Reading a cupin surface: single edits to a three-helix minibinder

The target is a cupin domain-containing protein from Pseudomonadota. Cupins are a large family built around a small β-barrel. The chain modelled here may be only one domain of the full protein.

Target sequence: MHKFIALGVMAMCFCTSTVHAATKVTPLLVHDLKGIPGKEGAMLRVDYAPGESDPIHRHNASVFVYVLKGAITMQVKGQAPVTLHEGQTFFEGPDDVHLLGQNASKTEPAEFLAFFVKDKLVPFIFPVH

The binder is a minibinder of 64 residues whose contacts come from its three helices.

Starting design: MSESESLMEQIMAQLIQLFDDSDDPEKFDERLERMMEFVKQHPDEPIARAVYEFLKVIKKLRNQ

Here is the predicted structure of the unmutated complex.
């Protein structure tokens, strides 16, 4: 039952990487929240290679971050950046724009969990620019 | 710490159960409340405080 939904993992394992090591996203669970019609819950593992960063984005969702390994720097528009270490947490709301998401280290990998409550059948990430 | 790692594993398992157990709305509500109570028992653990806030969002949306 706790098998990976391997789309992200399959892409990392069987596809050539783009120009730089891309953020690796492994869906651990994606499932309807039947008690909240039209919504799904998700739990993703995100791996940052050393020095890796995300483009500016938004989720249109409630997103909860828990750092598993290493350290990450996160910034929501209108707030100061924060560096989160193993065991620390971060929250993004549906209206937040994610300005900065990056590995805080240029030499060590980082990993975190992202828990979502989002609309069904839409992406986890929406580009912003 | 070993206790913090074990709590993380228990929380992960319960979140998976909450999401998977979506066939019965009454069972979902019961599991949501049980999990909120469980994480409240660990107020000194950042993961437990964090998950509690996440579960409050779920509960708020559920009650709409």
């Amino acid at each position: 039952m706790h098998k990976f939904i391997a789309l992200g993992v399959m892409a990392m394992c069987f596809c050539t990487s783009t120009v730089h090591a891309a953020t690796k996203v492994t869906p651990l669970l994606v499932h309807d929240l039947k008690g909240i019609p039209g919504k799904e819950g998700a739990m993703l593992r995100v791996d940052y290679a050393p020095g890796e960063s995300d483009p500016i984005h938004r989720h249109n969702a409630s997103v909860f971050v828990y750092v598993l390994k290493g350290a990450i720097t996160m910034q929501v528009k209108g707030q100061a950046p924060v560096t989160l270490h193993e065991g620390q947490t971060f929250f993004e709301g549906p209206d937040d724009v994610h300005l900065l998401g990056q590995n805080a280290s240029k030499t060590e990998p980082a990993e975190f969990l992202a828990f979502f409550v989002k609309d069904k059948l839409v992406p986890f990430i929406f580009p912003v620019h | 710490m070993s206790e913090s790692e074990s709590l993380m594993e228990q929380i992960m398992a319960q979140l998976i159960q909450l999401f998977d157990d979506s066939d019965d709305p009454e069972k979902f509500d019961e599991r949501l409340e049980r999990m909120m109570e469980f994480v409240k028992q660990h107020p000194d653990e950042p993961i437990a405080r964090a998950v509690y806030e996440f579960l409050k969002v779920i509960k708020k949306l559920r009650n709409q």

The site is mostly a face of β-strands, with one loop at its edge. Its centre is greasy and aromatic: the target's F64, Y66, F91, F115, F116 and V117, with L29, M43 and L113 nearby. The loop, L33 to I36, brings a positive charge at K34 and exposed backbone at G35. In the starting design, helix 1 of the binder laid M8, M12, L15, I16 and F19 along this face, and D23 formed a salt bridge with the target's K34. Helix 3 added I47, A50, F54, I58, L61 and R62, while helix 2 contributed only F28, against G35.

Structures and binding outcomes alike are computed here, not measured, and any of them may be mistaken. Each edit was tried on the best design so far and carried forward only if it was predicted to improve binding.

Trial 1 was F54→K. F54, on helix 3 of the binder, sat among the target's F64, F115, F116 and V117, in the greasiest part of the site. Here is the predicted call for F54→K: binding is down. The model gave no reliable placement for K54, so its contacts cannot be read. A likely reason is that a charged side chain is poorly suited to a pocket of aromatic and aliphatic residues.

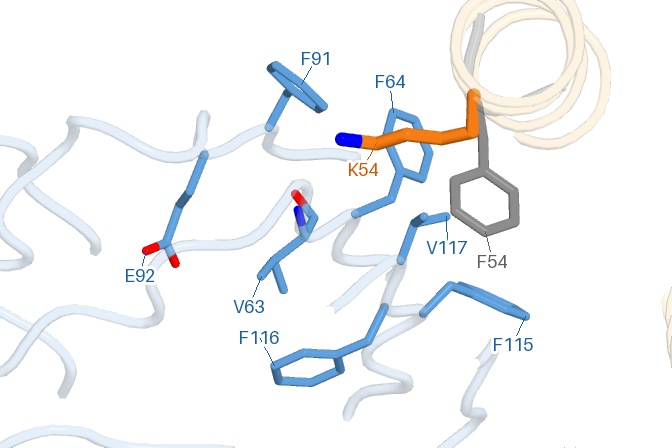
The F54→K edit laid onto the earlier design's pose, with the old side chain in gray, the new one in orange and the target's residues, including F64, F115, F116 and V117, in blue. Throughout, dashed lines are the polar contacts of just the one model drawn; the text follows the consensus of the predictions, so the two can differ.

Trial 2 was F54→W, at the same binder position and against the same four target residues. Against the target, the W54 variant was predicted to perform on par with the best design so far. Its pose was also unreliable, so no contacts can be claimed for it. Tryptophan, unlike lysine, is large, aromatic and uncharged, which may be why this swap was tolerated in the model.

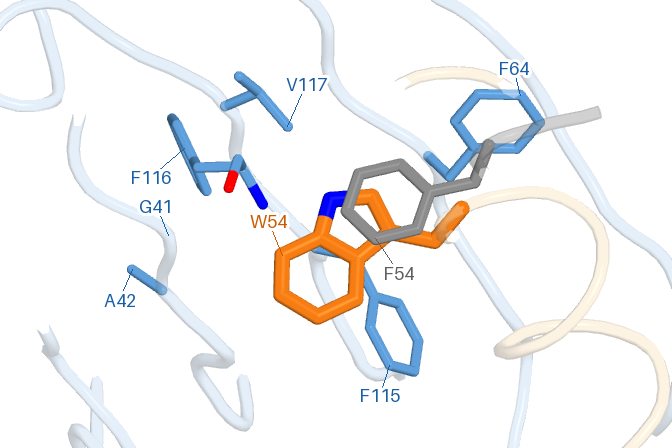
The F54→W edit, shown with the target's G41, A42, F64, F115, F116 and V117.

Trial 3 was D23→E. D23, near the end of helix 1, formed a salt bridge with the target's K34. The computed binding outcome for D23→E, with the best design so far as the point of comparison, was a wash. In the model E23 kept only a marginal contact with K34. The negative charge was still there, however, and that may be enough to explain why little changed.

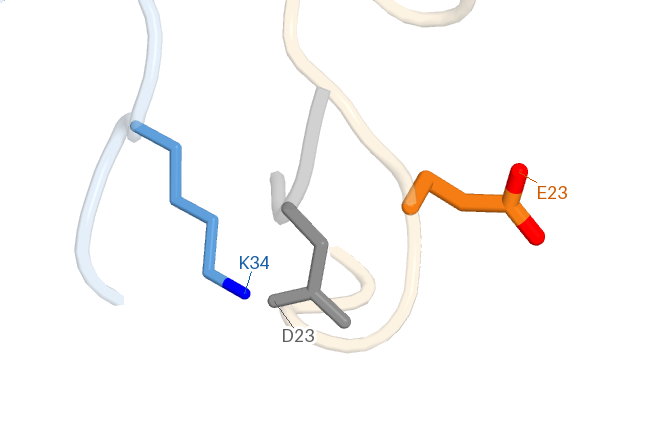
The D23→E edit, shown with the target's K34.

Trial 4 was F19→E. F19, on helix 1, lay against the target's L29, L33 and G41. Here is the predicted call for F19→E: binding is down. E19 could not be placed with confidence, so any new contacts are unknown. The likely cause is the exchange of a large nonpolar ring for a charged group beside two leucines.

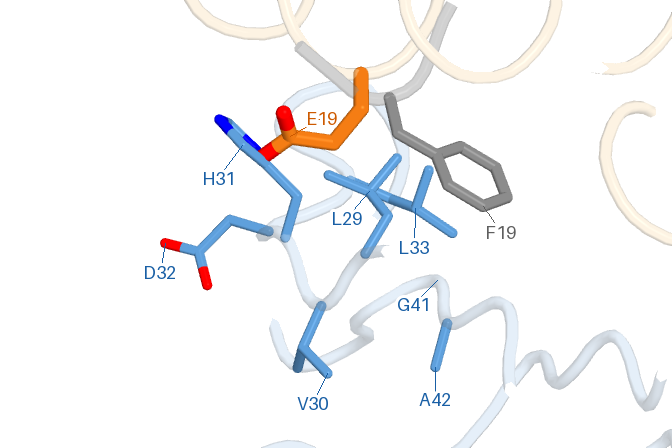
The F19→E edit laid onto the earlier design's pose, shown with the target's L29 to L33, G41 and A42.

Trial 5 was R62→G. R62, near the end of helix 3, reached the target's loop, where its side chain hydrogen-bonded to the backbone of G35 and lay against G35 and I36. Against the target, the G62 variant was predicted to perform on par with the best design so far. G62 made no lasting contact, and the whole pose shifted. The binder's L15, F28 and I58 lost their contacts with F115, G35 and V117, while A50 gained Y66 and V57 gained F64. These changes do not explain the even result, although gains and losses may have offset each other.

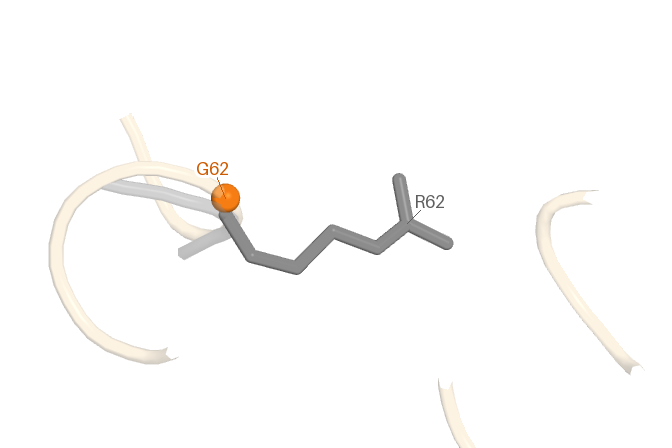
The R62→G edit, with the old binder laid onto the new pose and no target residue close enough to be drawn.

Trial 6 was I58→E. I58, on helix 3, rested against the target's V117. The computed binding outcome for I58→E, with the best design so far as the point of comparison, was a loss. The model did not settle on a position for E58. As a likely reason, a negative charge gains nothing from an aliphatic neighbour such as V117, whereas isoleucine matches it.

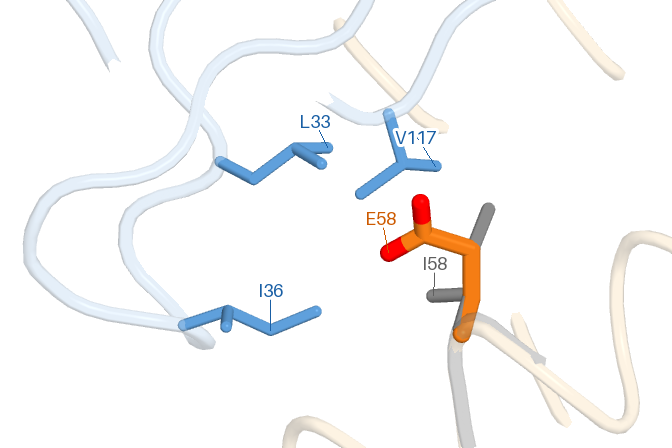
The I58→E edit laid onto the earlier design's pose, shown with the target's L33, I36 and V117.

Trial 7 was D20→F. D20, on helix 1 beside F19, had only a marginal contact with the target's H31. Here is the predicted call for D20→F: binding is up, and by a large margin. F20 lay against the target's L29 and H31. Nearby, the side chain of S22 gained a hydrogen bond to the backbone of D32 and a contact with L33, and D23 settled against K34. In exchange, F19 lost L33 and F28 lost G35. The likely reason is that a nonpolar ring suits L29 and H31 better than a charged side chain that made little use of them. The edit was carried forward, so every later trial contains F20.

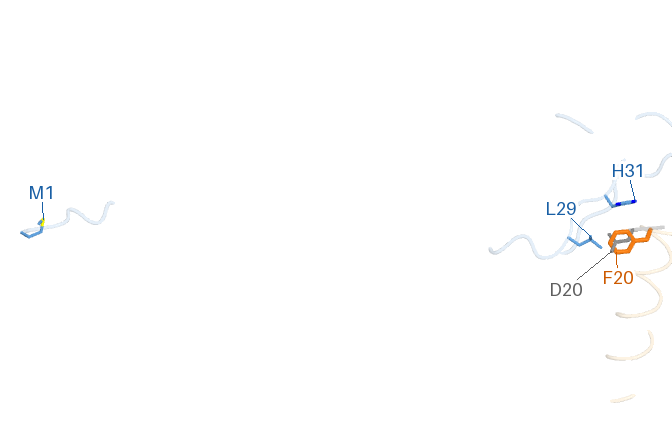
The D20→F edit, shown with the target's M1, L29 and H31.

Trial 8 was A50→L. A50, on helix 3, now touched the target's F64 and T89. Against the target, the L50 variant was predicted to perform worse than the best design so far. Yet L50 itself made more contacts, reaching F64, V65, T89 and F115, while F19 regained L33 and E53 met F64. Against that, the binder's L15, I47 and V51 all lost F64. The larger side chain may have crowded its neighbours away from that ring.

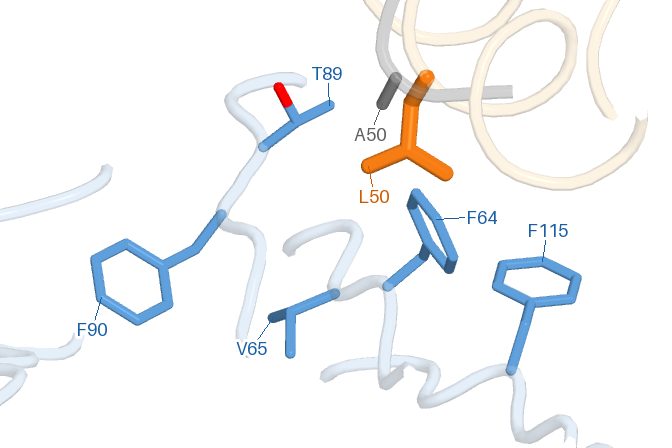
The A50→L edit, shown with the target's F64, V65, T89, F90 and F115.

Trial 9 was M12→K. M12, on helix 1, lay against the target's L113 and F115. The computed binding outcome for M12→K, with the best design so far as the point of comparison, was a large loss. K12 left both residues and touched M43 instead. F19 exchanged L29 for L33, and A50 lost T89. Placing a positive charge in a nonpolar part of the interface is the probable cause.

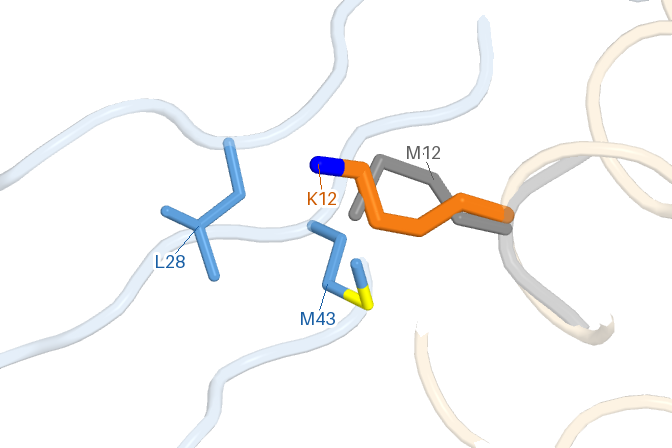
The M12→K edit, with the old binder laid onto the new pose, shown with the target's L28 and M43.

Trial 10 was V57→L. V57, on helix 3, touched the target's S62. Here is the predicted call for V57→L: binding is far down. L57 gave up S62 and met F91 instead. Both side chains are nonpolar, so polarity cannot be the reason. The extra size of leucine may fit poorly here, but the contacts do not settle it.

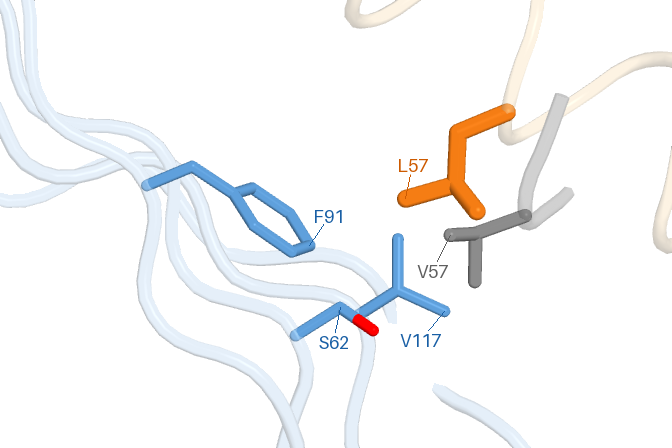
The V57→L edit, shown with the target's S62, F91 and V117.

Trial 11 was I16→K. I16, on helix 1, sat against the target's L29 and M43. Against the target, the K16 variant was predicted to perform far worse than the best design so far. Its pose was too uncertain to show where the lysine went. The inference is again one of polarity: L29 and M43 offer nothing to balance a positive charge.

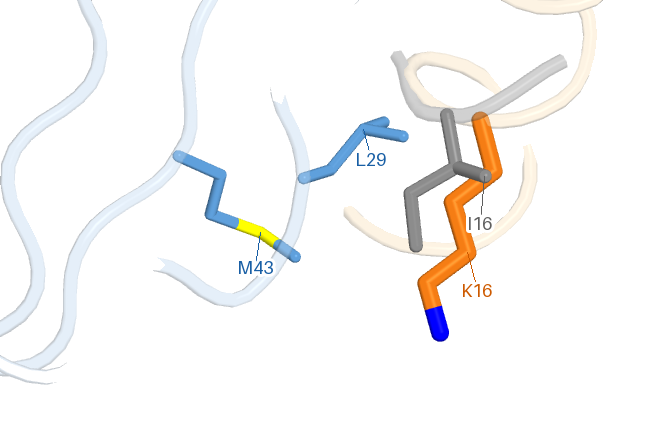
The I16→K edit laid onto the earlier design's pose, shown with the target's L29 and M43.

Trial 12 was M8→I. M8, near the start of helix 1, lay against the target's Y66. The computed binding outcome for M8→I, with the best design so far as the point of comparison, was a large loss. I8 still touched Y66, so the contacts do not explain the size of the drop. The two side chains are both nonpolar but differ in shape, methionine being long and unbranched, and that may matter.

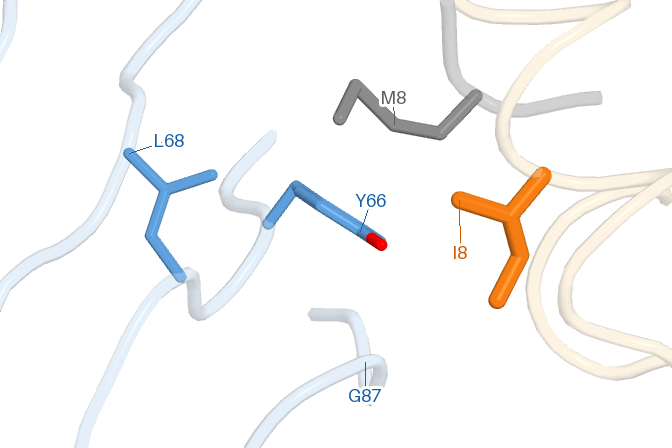
The M8→I edit, shown with the target's Y66, L68 and G87.

Trial 13 was E53→R. E53, on helix 3, lay against the target's F91. Here is the predicted call for E53→R: binding is up. R53 touched the same ring, so the difference is not a new contact. A positively charged group is generally a better partner for an aromatic ring than a negative one, which may account for the gain. The edit was carried forward, and the best design so far now held both F20 and R53.

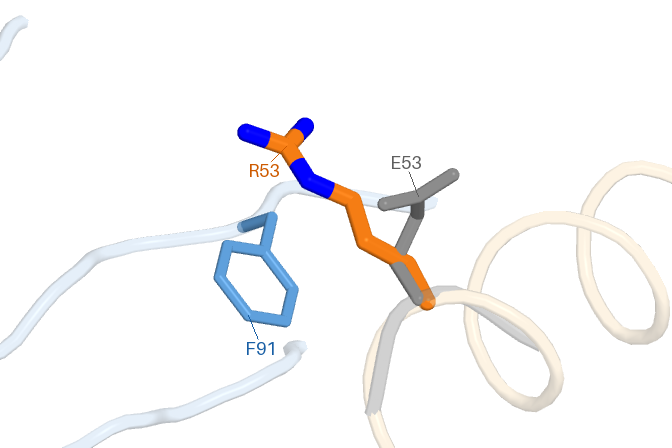
The E53→R edit, shown with the target's F91.

Trial 14 was E3→M. E3, close to the start of helix 1, had no lasting contact with the target. Against the target, the M3 variant was predicted to perform on par with the best design so far. M3 made no lasting contact either, which fits a position lying outside the interface.

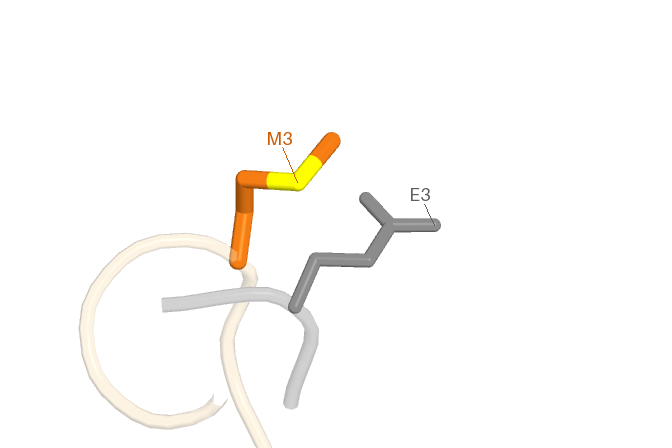
The E3→M edit, with no target residue close enough to be drawn.

Trial 15 was R53→N, which revisited the position on helix 3 where R53 lay against the target's F91. The computed binding outcome for R53→N, with the best design so far as the point of comparison, was a loss. N53 made no lasting contact with the target. Asparagine is shorter and uncharged, so it probably gives up both the reach and the charge that arginine offered to F91.

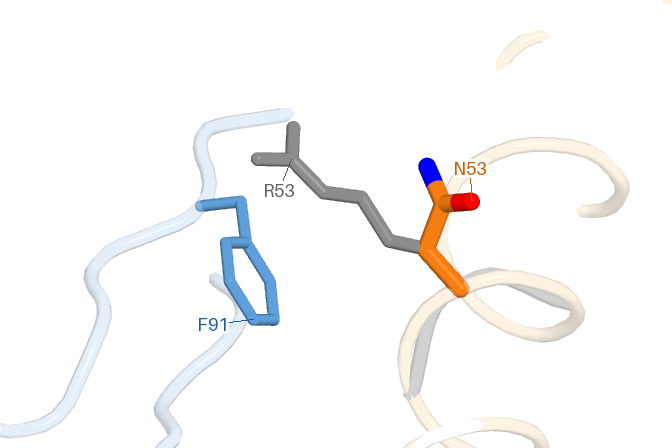
The R53→N edit, shown with the target's F91.

Trial 16 was L15→A. L15, on helix 1, touched the target's F64 and F115. Here is the predicted call for L15→A: binding is far down. A15 had no dependable placement. Alanine is nonpolar too, so the likely loss is one of size, with too little side chain left to cover the two rings.

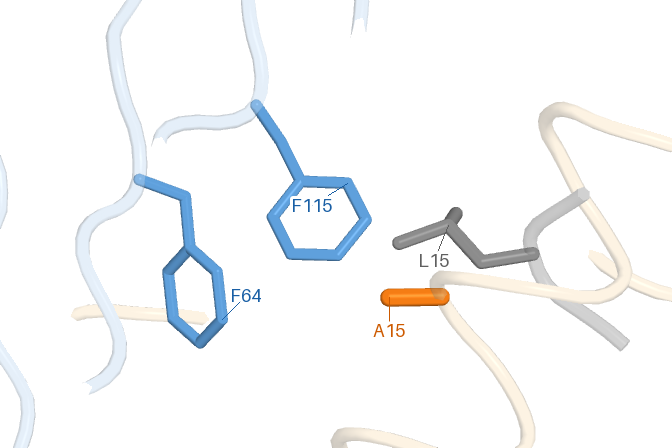
The L15→A edit, shown with the target's F64 and F115.

The overall best is therefore the starting design with two edits, D20→F and E53→R. It was predicted to bind far better than the start, and the model placed its interface with confidence. Whether it binds in reality is unknown.

Final design: MSESESLMEQIMAQLIQLFFDSDDPEKFDERLERMMEFVKQHPDEPIARAVYRFLKVIKKLRNQ

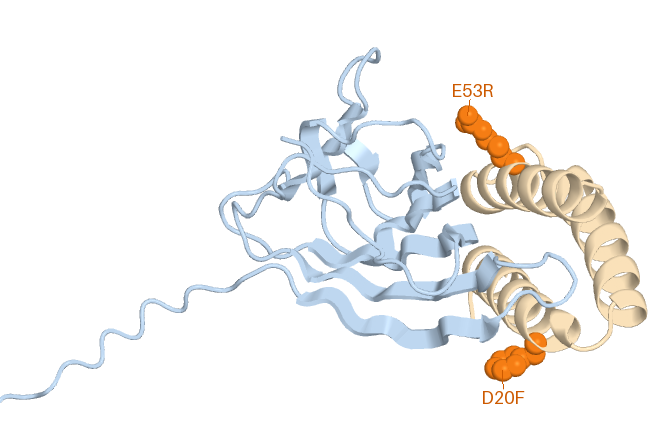
The whole final complex, with the target in pale blue, the binder in pale orange and the side chains that differ from the start as orange spheres.

What the predictions favor for this target is a broad nonpolar face on helices 1 and 3 of the binder. On helix 1, M12, L15, I16 and F19 cover the target's L29, M43, F64 and F115; charge was disfavored at 12, 16 and 19, and alanine was too little at 15. Position 20 favors an aromatic ring against L29 and H31. On helix 3, position 54 calls for a large aromatic, with phenylalanine and tryptophan level and lysine worse, and position 58 favors a nonpolar side chain beside V117. Position 53 favors arginine against F91 over glutamate or asparagine.

Size and shape need care as well. Leucine was disfavored at 50 and 57, and isoleucine at 8, even though each still touched the target, so extra or retained contacts are no guarantee. At the loop, D23→E and R62→G made little predicted difference, so those polar contacts look less decisive than the greasy core. What to avoid, above all, is a charged side chain set against the target's nonpolar strands.